Q: An arginine on a loop of the target, deoxyuridine 5'-triphosphate nucleotidohydrolase, lies against both helices of a 72-residue minibinder.

The target sequence is: METATESERSPSPADAALPPPVKVRVKRLYPEARIPEPAHFGDSGVDLRSCIEDISLPPGQRAIIPTGLAFEIPVGYEIQIRPRSGLAAKKGLTCLNAPGTIDSGYRGEVKVILYNSSRENVLIRKGDRIAQAVLARVERIEWEETDALTESSRGTGGFGSTGV

The binder starts as: NVAELERQLDSLTRQMREVYKLAAANLGDEDLQAELDRKMAPFLRDEKALSRQIVEAEREEQAAMRLGAGEQ

This is the structural model for those sequences.
Amino acid sequence: METATESERSPSPADAALPPPVKVRVKRLYPEARIPEPAHFGDSGVDLRSCIEDISLPPGQRAIIPTGLAFEIPVGYEIQIRPRSGLAAKKGLTCLNAPGTIDSGYRGEVKVILYNSSRENVLIRKGDRIAQAVLARVERIEWEETDALTESSRGTGGFGSTGV
Amino acid sequence: NVAELERQLDSLTRQMREVYKLAAANLGDEDLQAELDRKMAPFLRDEKALSRQIVEAEREEQAAMRLGAGEQ
């Protein structure tokens, strides 16, 4: 009954479909650090920016790029560092350890490991958007050991199930 | 306390940033990169330890505030 009354308002479909945001406290470690802009409707993450001098990253090289930010992530969550699709497609830049995981107990500077898979130098300027940060819920595992697994359709047709 | 641990972490962060800058300026110098990796290893261990200590201290302060009907 109460939900029917709420439907009488014409809420934005986007707002009505989304769970409430999860608060993540952020500390700027340097004045030039940029707090990520809020996610747009339908985006899974926010962009992290470089907070270090310009770098020319040669082919096949990697660099650790500090963001100037530290997070206080609530327990039960993590932040995953992922490549930006535009950088991967256009410049061959990816995150070497994707997804990079930032645990709720980490208070240090958030860093991104960029790898240049292309054949050309890639310039990374201070303030450039270099990675995507995605907040994700983390489930805790309780192991139950067993001698046998229940058969599933994936067990007969998944990756490598047929061999070569 | 939390404030002191945070000051220690801030100091460590500044030291680690100097290593990142030097590494970034010398991409391709494999001997220097290896030396900087060795220098960074204890910093990374300390960063992780300080993070854990800060989280524990934060929890202790929050617990004290929740129990602190008699505290000033």
């Amino acid at each position: 009954m109460e939900t029917a009354t709420e439907s009488e308002r014409s809420p934005s479909p986007a707002d009505a479909a989304l769970p409430p945001p999860v608060k993540v406290r952020v500390k700027r470690l340097y004045p030039e650090a940029r707090i990520p802009e809020p996610a747009h409707f339908g985006d899974s993450g926010v962009d992290l920016r470089s907070c270090i001098e310009d770098i020319s990253l040669p082919p096949g090289q990697r660099a650790i790029i500090p963001t100037g930010l530290a997070f206080e992530i609530p327990v039960g969550y993590e932040i995953q560092i992922r490549p930006r699709s535009g950088l991967a497609a256009k410049k061959g830049l990816t995150c070497l350890n994707a997804p990079g995981t930032i645990d709720s107990g980490y208070r240090g500077e958030v860093k991104v490991i960029l790898y240049n898979s292309s054949r050309e130098n890639v310039l990374i300027r201070k303030g450039d958007r270099i990675a995507q940060a995605v907040l994700a819920r983390v489930e805790r595992i309780e192991w139950e050991e067993t001698d046998a697994l229940t058969e599933s359709s994936r067990g007969t047709g998944g990756f490598g199930s047929t061999g070569v | 306390n939390v404030a002191e641990l945070e000051r220690q972490l801030d100091s460590l962060t500044r030291q680690m940033r100097e290593v990142y800058k030097l590494a970034a300026a010398n991409l391709g110098d494999e001997d220097l990169q290896a030396e900087l990796d060795r220098k960074m290893a204890p910093f990374l261990r300390d960063e992780k330890a300080l993070s854990r200590q800060i989280v524990e201290a934060e929890r202790e302060e929050q617990a004290a505030m929740r129990l602190g009907a008699g505290e000033q």

How do the two fit together?

A: Every structure here is predicted, and every verdict on binding is computed from those structures, not measured. The arginine is the target's R107, met by L9 on the binder's first helix and by S51, I54, V55 and E58 on its second. The first helix and the loop after it also run past the target's Y30, P66, I64, I55 and L57. Each trial is compared with the best design so far, called the reference, which is initially the starting sequence.

Q: The first trial is K21R, on the binder's first helix. Would this variant lose its grip on the target?

A: No, its predicted grip stays about the same. K21 lies against the target's I52 and E53 and forms a salt bridge with E53. Arginine keeps the bridge and the I52 contact, while the binder's Y20 picks up the target's P66. Either positive side chain seems to serve, and the reference is unchanged.

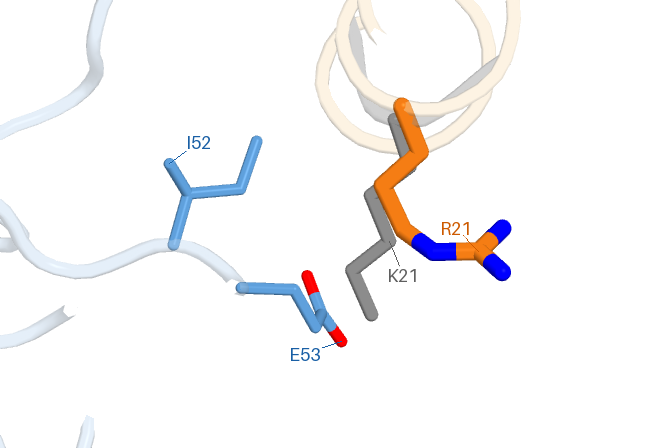
K21R beside the target's I52 and E53, with the old side chain in gray, the new one in orange and target residues in blue. Each close-up shows one of several predicted models, with close polar atoms joined by dashes; a bond that most other predictions lack is treated as absent in the text.

Q: Does R17V, on the same helix, gain or lose affinity compared with the reference?

A: It loses a great deal of predicted affinity. R17 rests against the target's Y30 and P66, donates a hydrogen bond to the backbone of C51 and pairs with the negative E109. Valine is short and uncharged, with no side-chain donor, so it probably cannot replace these interactions. The variant has no reliably predicted placement on the target, and R17 stays.

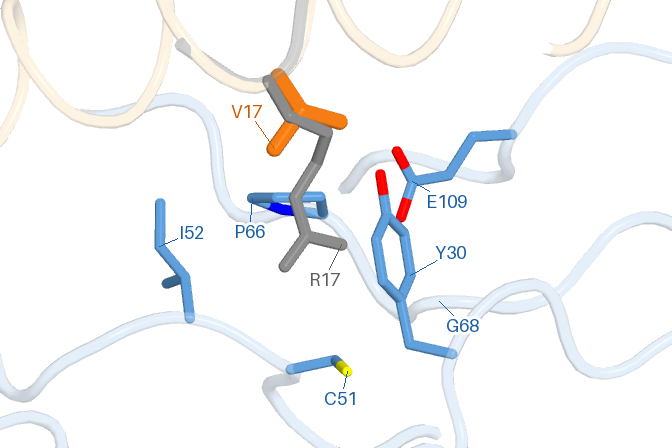
R17V laid onto the reference pose, near the target's Y30, C51, P66 and E109.

Q: Does V55T, on the second helix, give the target a stronger partner?

A: No, the prediction is for a roughly equivalent one. V55 sits against the target's G105 and R107. Threonine, similar in shape but bearing a hydroxyl, trades that packing for a hydrogen bond to the G105 backbone. The exchange appears to be even, and the reference keeps valine.

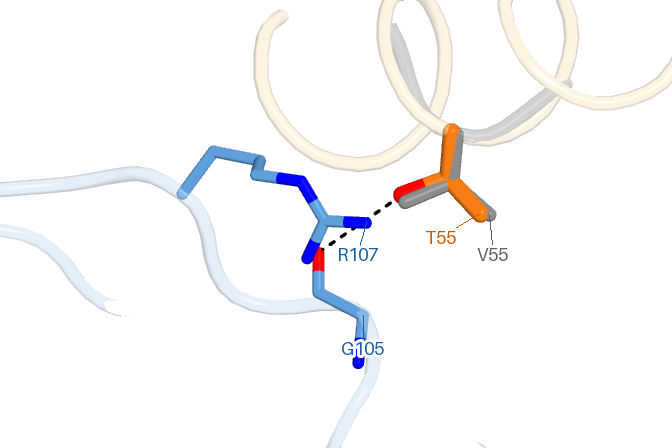
V55T next to the target's G105 and R107.

Q: Is the combined effect of R17T and K21H on affinity positive, negative or null?

A: Strongly negative, as predicted. Threonine lacks the reach and charge that R17 brings to the target's C51 and E109, and histidine, mostly neutral, is a poorer partner than lysine for E53. No dependable complex emerges. The earlier valine result makes position 17 a plausible cause, but this trial cannot divide the blame. Neither edit is kept.

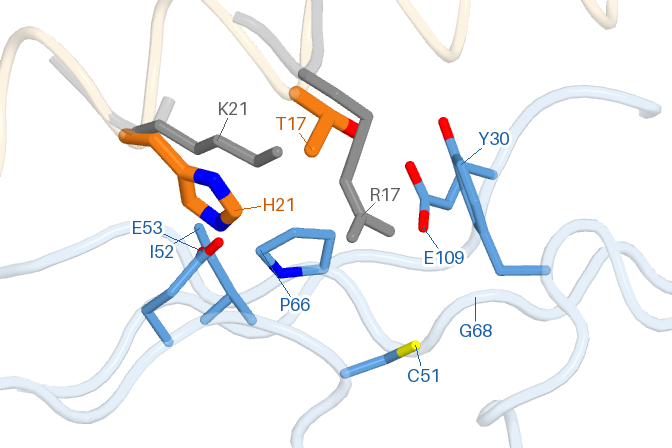
R17T and K21H overlaid on the reference pose, with the target's Y30, C51, E53, P66 and E109.

Q: Assume A24M and L27F are introduced together. Is binding predicted to drop?

A: No, it is predicted to rise. On the first helix, A24 touches only the target's I55, whereas methionine also reaches I52 and A63. In the binder's loop, L27 meets the target's L57 and P58, and phenylalanine keeps both while adding I55, Q61 and A63. The binder's Y20 also gains contact with P66.

Larger nonpolar side chains probably cover this mostly hydrophobic patch more fully, though neither edit can be credited alone. Both enter the reference.

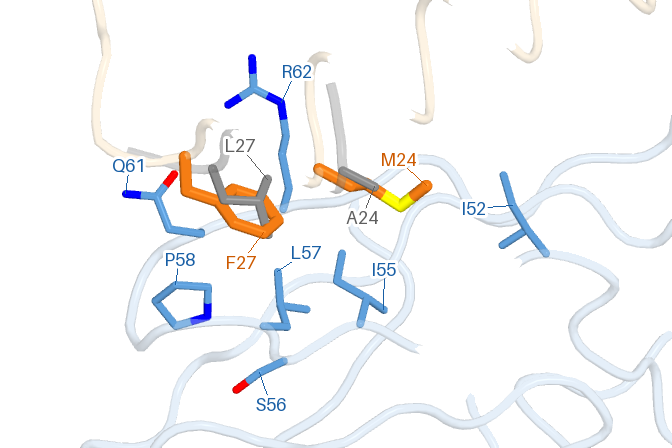
A24M and L27F by the target's I52, I55, L57, P58 and Q61.

Q: Would you expect R17N to help the binder engage the target?

A: No, it is expected to hinder engagement severely. Asparagine can donate hydrogen bonds, but it is neutral and much shorter than the arginine that links the target's C51 backbone and E109. The prediction settles on no clear binding arrangement, suggesting that polarity alone is not enough here. The edit is dropped.

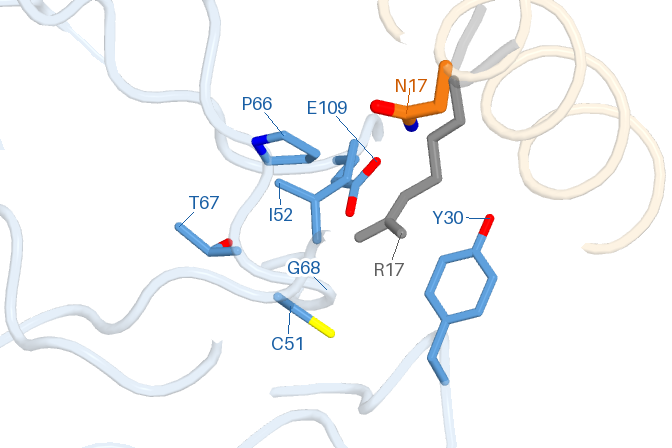
R17N superimposed on the reference pose, among the target's Y30, C51, P66 and E109.

Q: With E47L on the second helix, would the binder's hold weaken?

A: Yes, its predicted hold loosens sharply. E47 lies against the target's Y106 and G108, hydrogen-bonds to Y106 and forms a salt bridge with K111. Leucine offers comparable bulk but can make neither polar interaction, which may explain why the variant finds no convincing position on the target. Glutamate remains.

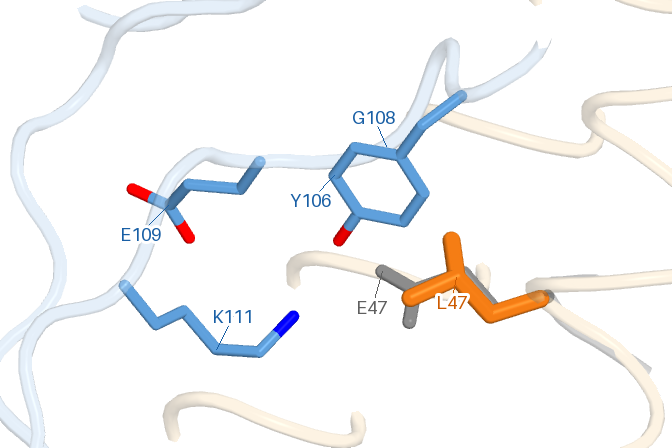
E47L set onto the reference pose, near the target's Y106, G108 and K111.

Q: And does E47W gain or lose affinity against the reference?

A: It is predicted to lose heavily. Tryptophan could in principle stack with the target's Y106, but it has no negative charge for K111 and needs far more room than glutamate. Its placement is again too uncertain to give new contacts. Extra surface apparently does not replace the carboxylate, and the edit is discarded.

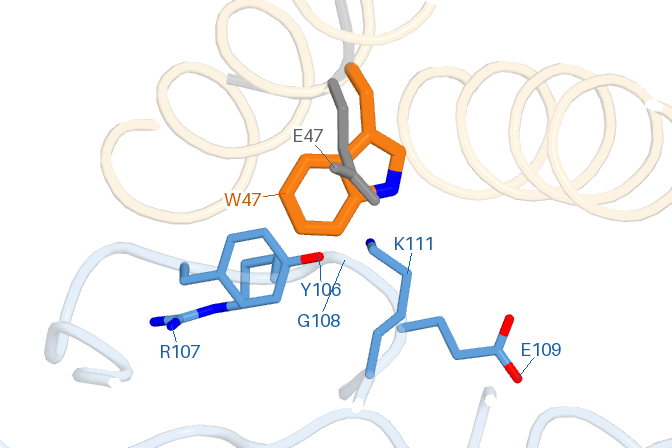
V-shaped overlays aside, E47W is drawn on the reference pose with the target's Y106, G108 and K111.

Q: Does V2I, at the start of the first helix, make a stronger partner for the target?

A: No, a comparable one in the prediction. Neither valine nor isoleucine makes a lasting contact with the target from here. The binder's F27 loses its contact with the target's A63, at no evident cost. The reference stays as it is.

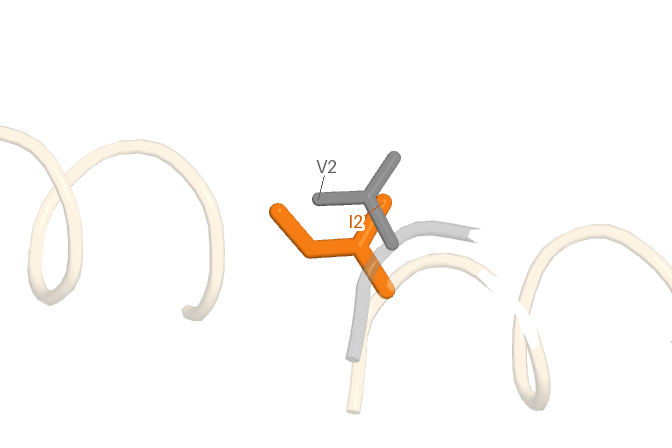
V2I, with no target residue close enough to be drawn.

Q: With M24 and F27 in place, is the effect of K21R positive, negative or null?

A: Essentially null, by prediction. In this reference, K21 touches the target's I52 and E53 without a salt bridge. Arginine forms the bridge but leaves I52, and the binder's D37 pairs with the target's R62. These new charge pairs bring no clear advantage, so lysine is retained.

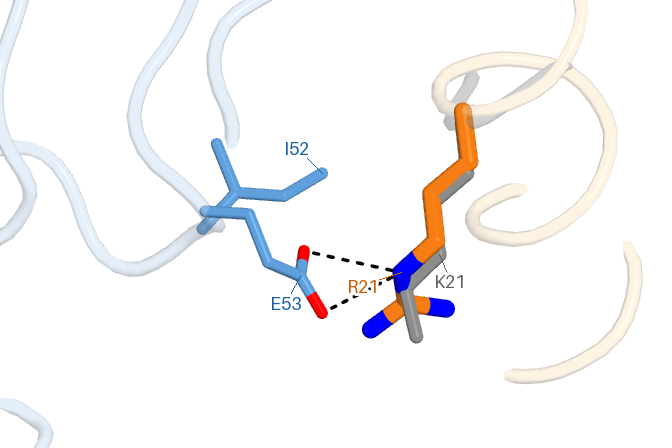
K21R alongside the target's I52 and E53.

Q: Suppose E47K and R59K are both made on the second helix. Is binding predicted to fall?

A: Yes, it is predicted to fall steeply. E47K puts a positive charge where glutamate paired with the target's positive K111. R59K preserves the charge of a residue that only grazes the target's V75. With no trustworthy model of the complex, the charge reversal is the likelier cause, although it is not tested separately. Both edits are left behind.

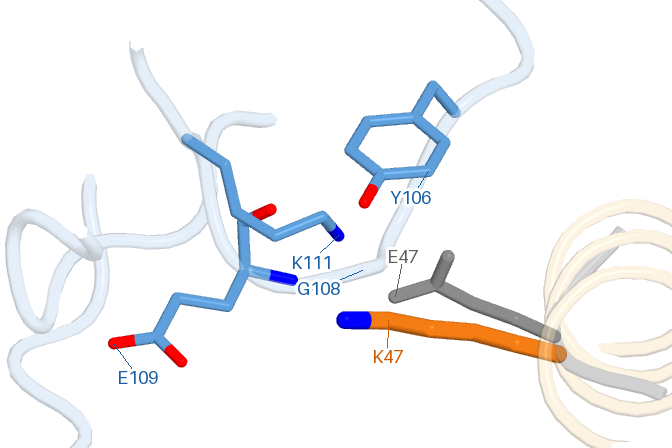
E47K placed on the reference pose, near the target's Y106, G108, E109 and K111.

Q: Should Y20I, on the first helix, help engagement?

A: Yes, it is predicted to help. Y20 contacts the target's I64, P66 and K111, and the smaller isoleucine keeps just the nonpolar I64 and P66. On the second helix, D37 gains a salt bridge with the target's R62, while E47 and S51 gain hydrogen bonds to the backbones of E109 and G108, respectively. The binder's K21 loses contact with I52, and M24 with A63.

One reading is that a compact hydrophobic side chain suits this spot and lets the second helix seat better. I20 is carried forward.

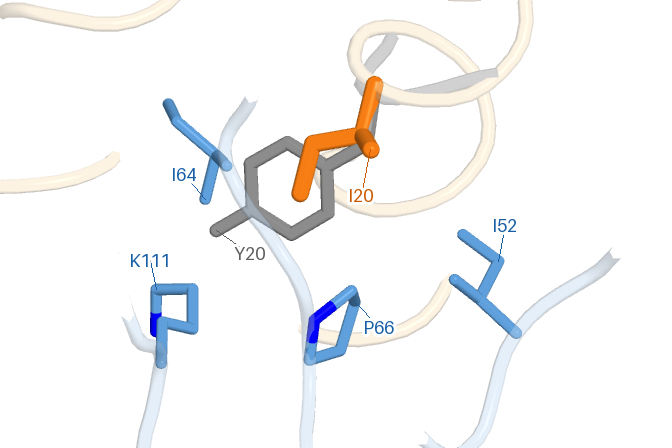
Y20I with the target's I52, I64, P66 and K111.

Q: If R14A and E47K were made together, would the binder lose grip?

A: Yes, the modelled grip loosens greatly. R14, on the first helix, only brushes the target's Y30. E47 now bonds to the target's E109 backbone as well as to Y106 and K111, and lysine cannot stand in as a hydrogen-bond acceptor or a negative charge. No well-defined complex is predicted. That fits the other replacements of E47, but leaves the effect of R14A unknown. Neither edit is adopted.

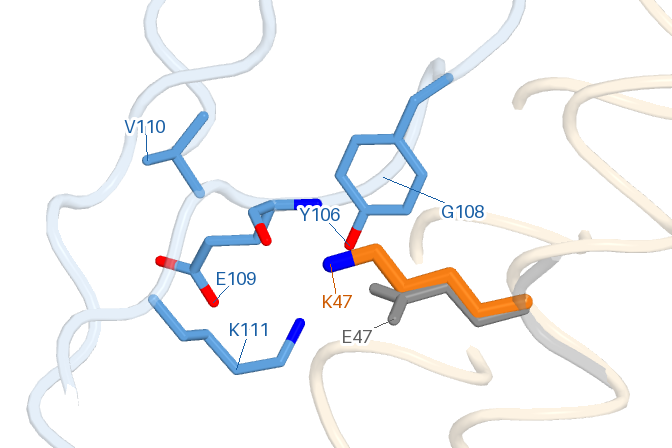
E47K overlaid on the reference pose, beside the target's Y106, G108, E109 and K111.

Q: Does S51V, on the second helix, raise or lower affinity?

A: It lowers predicted affinity by a wide margin. S51 nestles against the target's Y106 and R107 and hydrogen-bonds to the backbone at R107 and G108. Valine still touches Y106 and R107 but makes neither bond. The binder's E47 also loses its G108 contact and its bond to E109, and I54 comes away from R107. A small hydroxyl-bearing side chain seems to let the helix sit close to this loop, so serine stays.

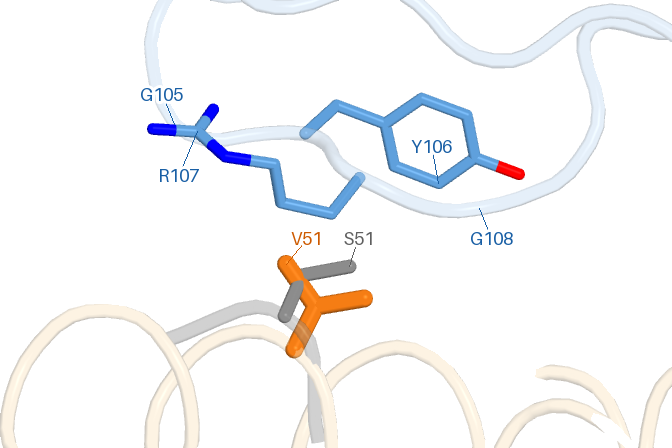
S51V against the target's G105, Y106, R107 and G108.

Q: Does K48A, also on the second helix, offer the target a stronger partner?

A: Yes, a stronger one is predicted. Neither lysine nor alanine touches the target consistently here, and some hydrogen bonds actually disappear: binder R17 to target Y30, E47 to the E109 backbone, and S51 to the G108 backbone. The contacts do not explain the gain. Alanine's preference for helices could contribute, but that is conjecture. A48 joins the reference.

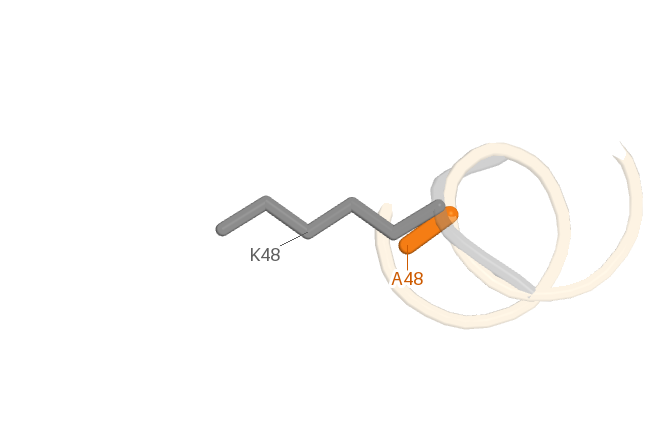
K48A, with no target residue near enough to be shown.

Q: In this updated reference, is the effect of R17V positive, negative or null?

A: The computed effect is strongly negative. R17 still meets the target's Y30, P66, C51 and E109, and with valine the binder again has no credible placement. The edits gathered elsewhere apparently cannot compensate for the arginine, which is kept.

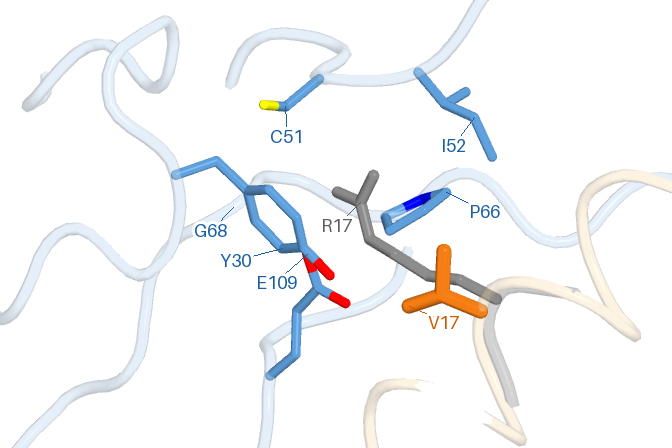
R17V laid over the reference pose, with the target's Y30, C51, P66 and E109.

Q: Assume K21R is made now that I20 and A48 are present. Is binding predicted to drop?

A: No, it is predicted to stay about level. K21 here touches the target's I52 and forms a salt bridge with E53. Arginine keeps the bridge and gives up I52, so the two again look interchangeable. The reference keeps lysine.

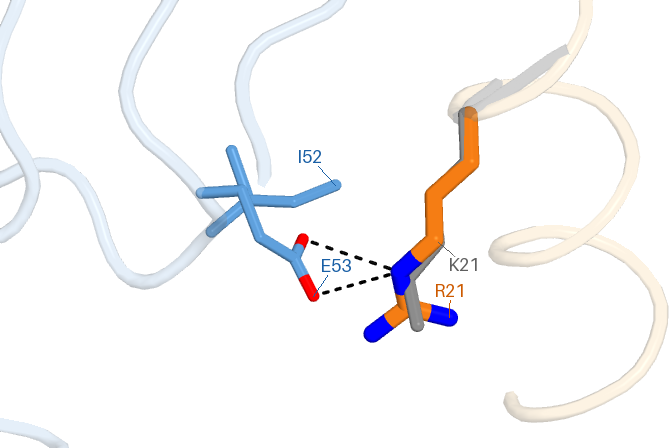
K21R near the target's I52 and E53.

Q: Which design comes out best overall?

A: The one carrying Y20I, A24M, L27F and K48A. It is predicted to bind far better than the start, with a confidently modelled interface.

Its sequence is: NVAELERQLDSLTRQMREVIKLAMANFGDEDLQAELDRKMAPFLRDEAALSRQIVEAEREEQAAMRLGAGEQ

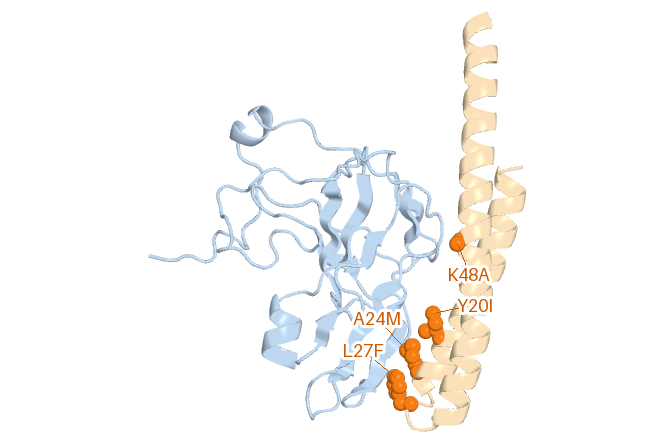
The whole final complex, with the target in pale blue, the binder in pale orange and the side chains that differ from the start as orange spheres.

Q: What does this target want from a binder?

A: The predictions favor precise polar anchors next to a well-covered hydrophobic patch. Binder position 17 calls for arginine, long and positive, to reach the target's C51 backbone and E109. Position 47 calls for glutamate, facing Y106 and K111, and position 51 for a small hydrogen-bonding serine against the R107 backbone.

On the hydrophobic side, they favor isoleucine over tyrosine at binder position 20, against the target's I64 and P66, and methionine at 24 together with phenylalanine at 27, across I52, I55, L57 and P58. Alanine is preferred to lysine at 48, for unclear reasons. Position 21 accepts lysine or arginine opposite the target's E53, and position 55 accepts valine or threonine. The binder's L9, I54 and E58 surround the target's R107, but their importance is untested.

The predictions argue against short, neutral side chains at binder position 17, hydrophobic or positive ones at 47, and a branched nonpolar one such as valine at 51.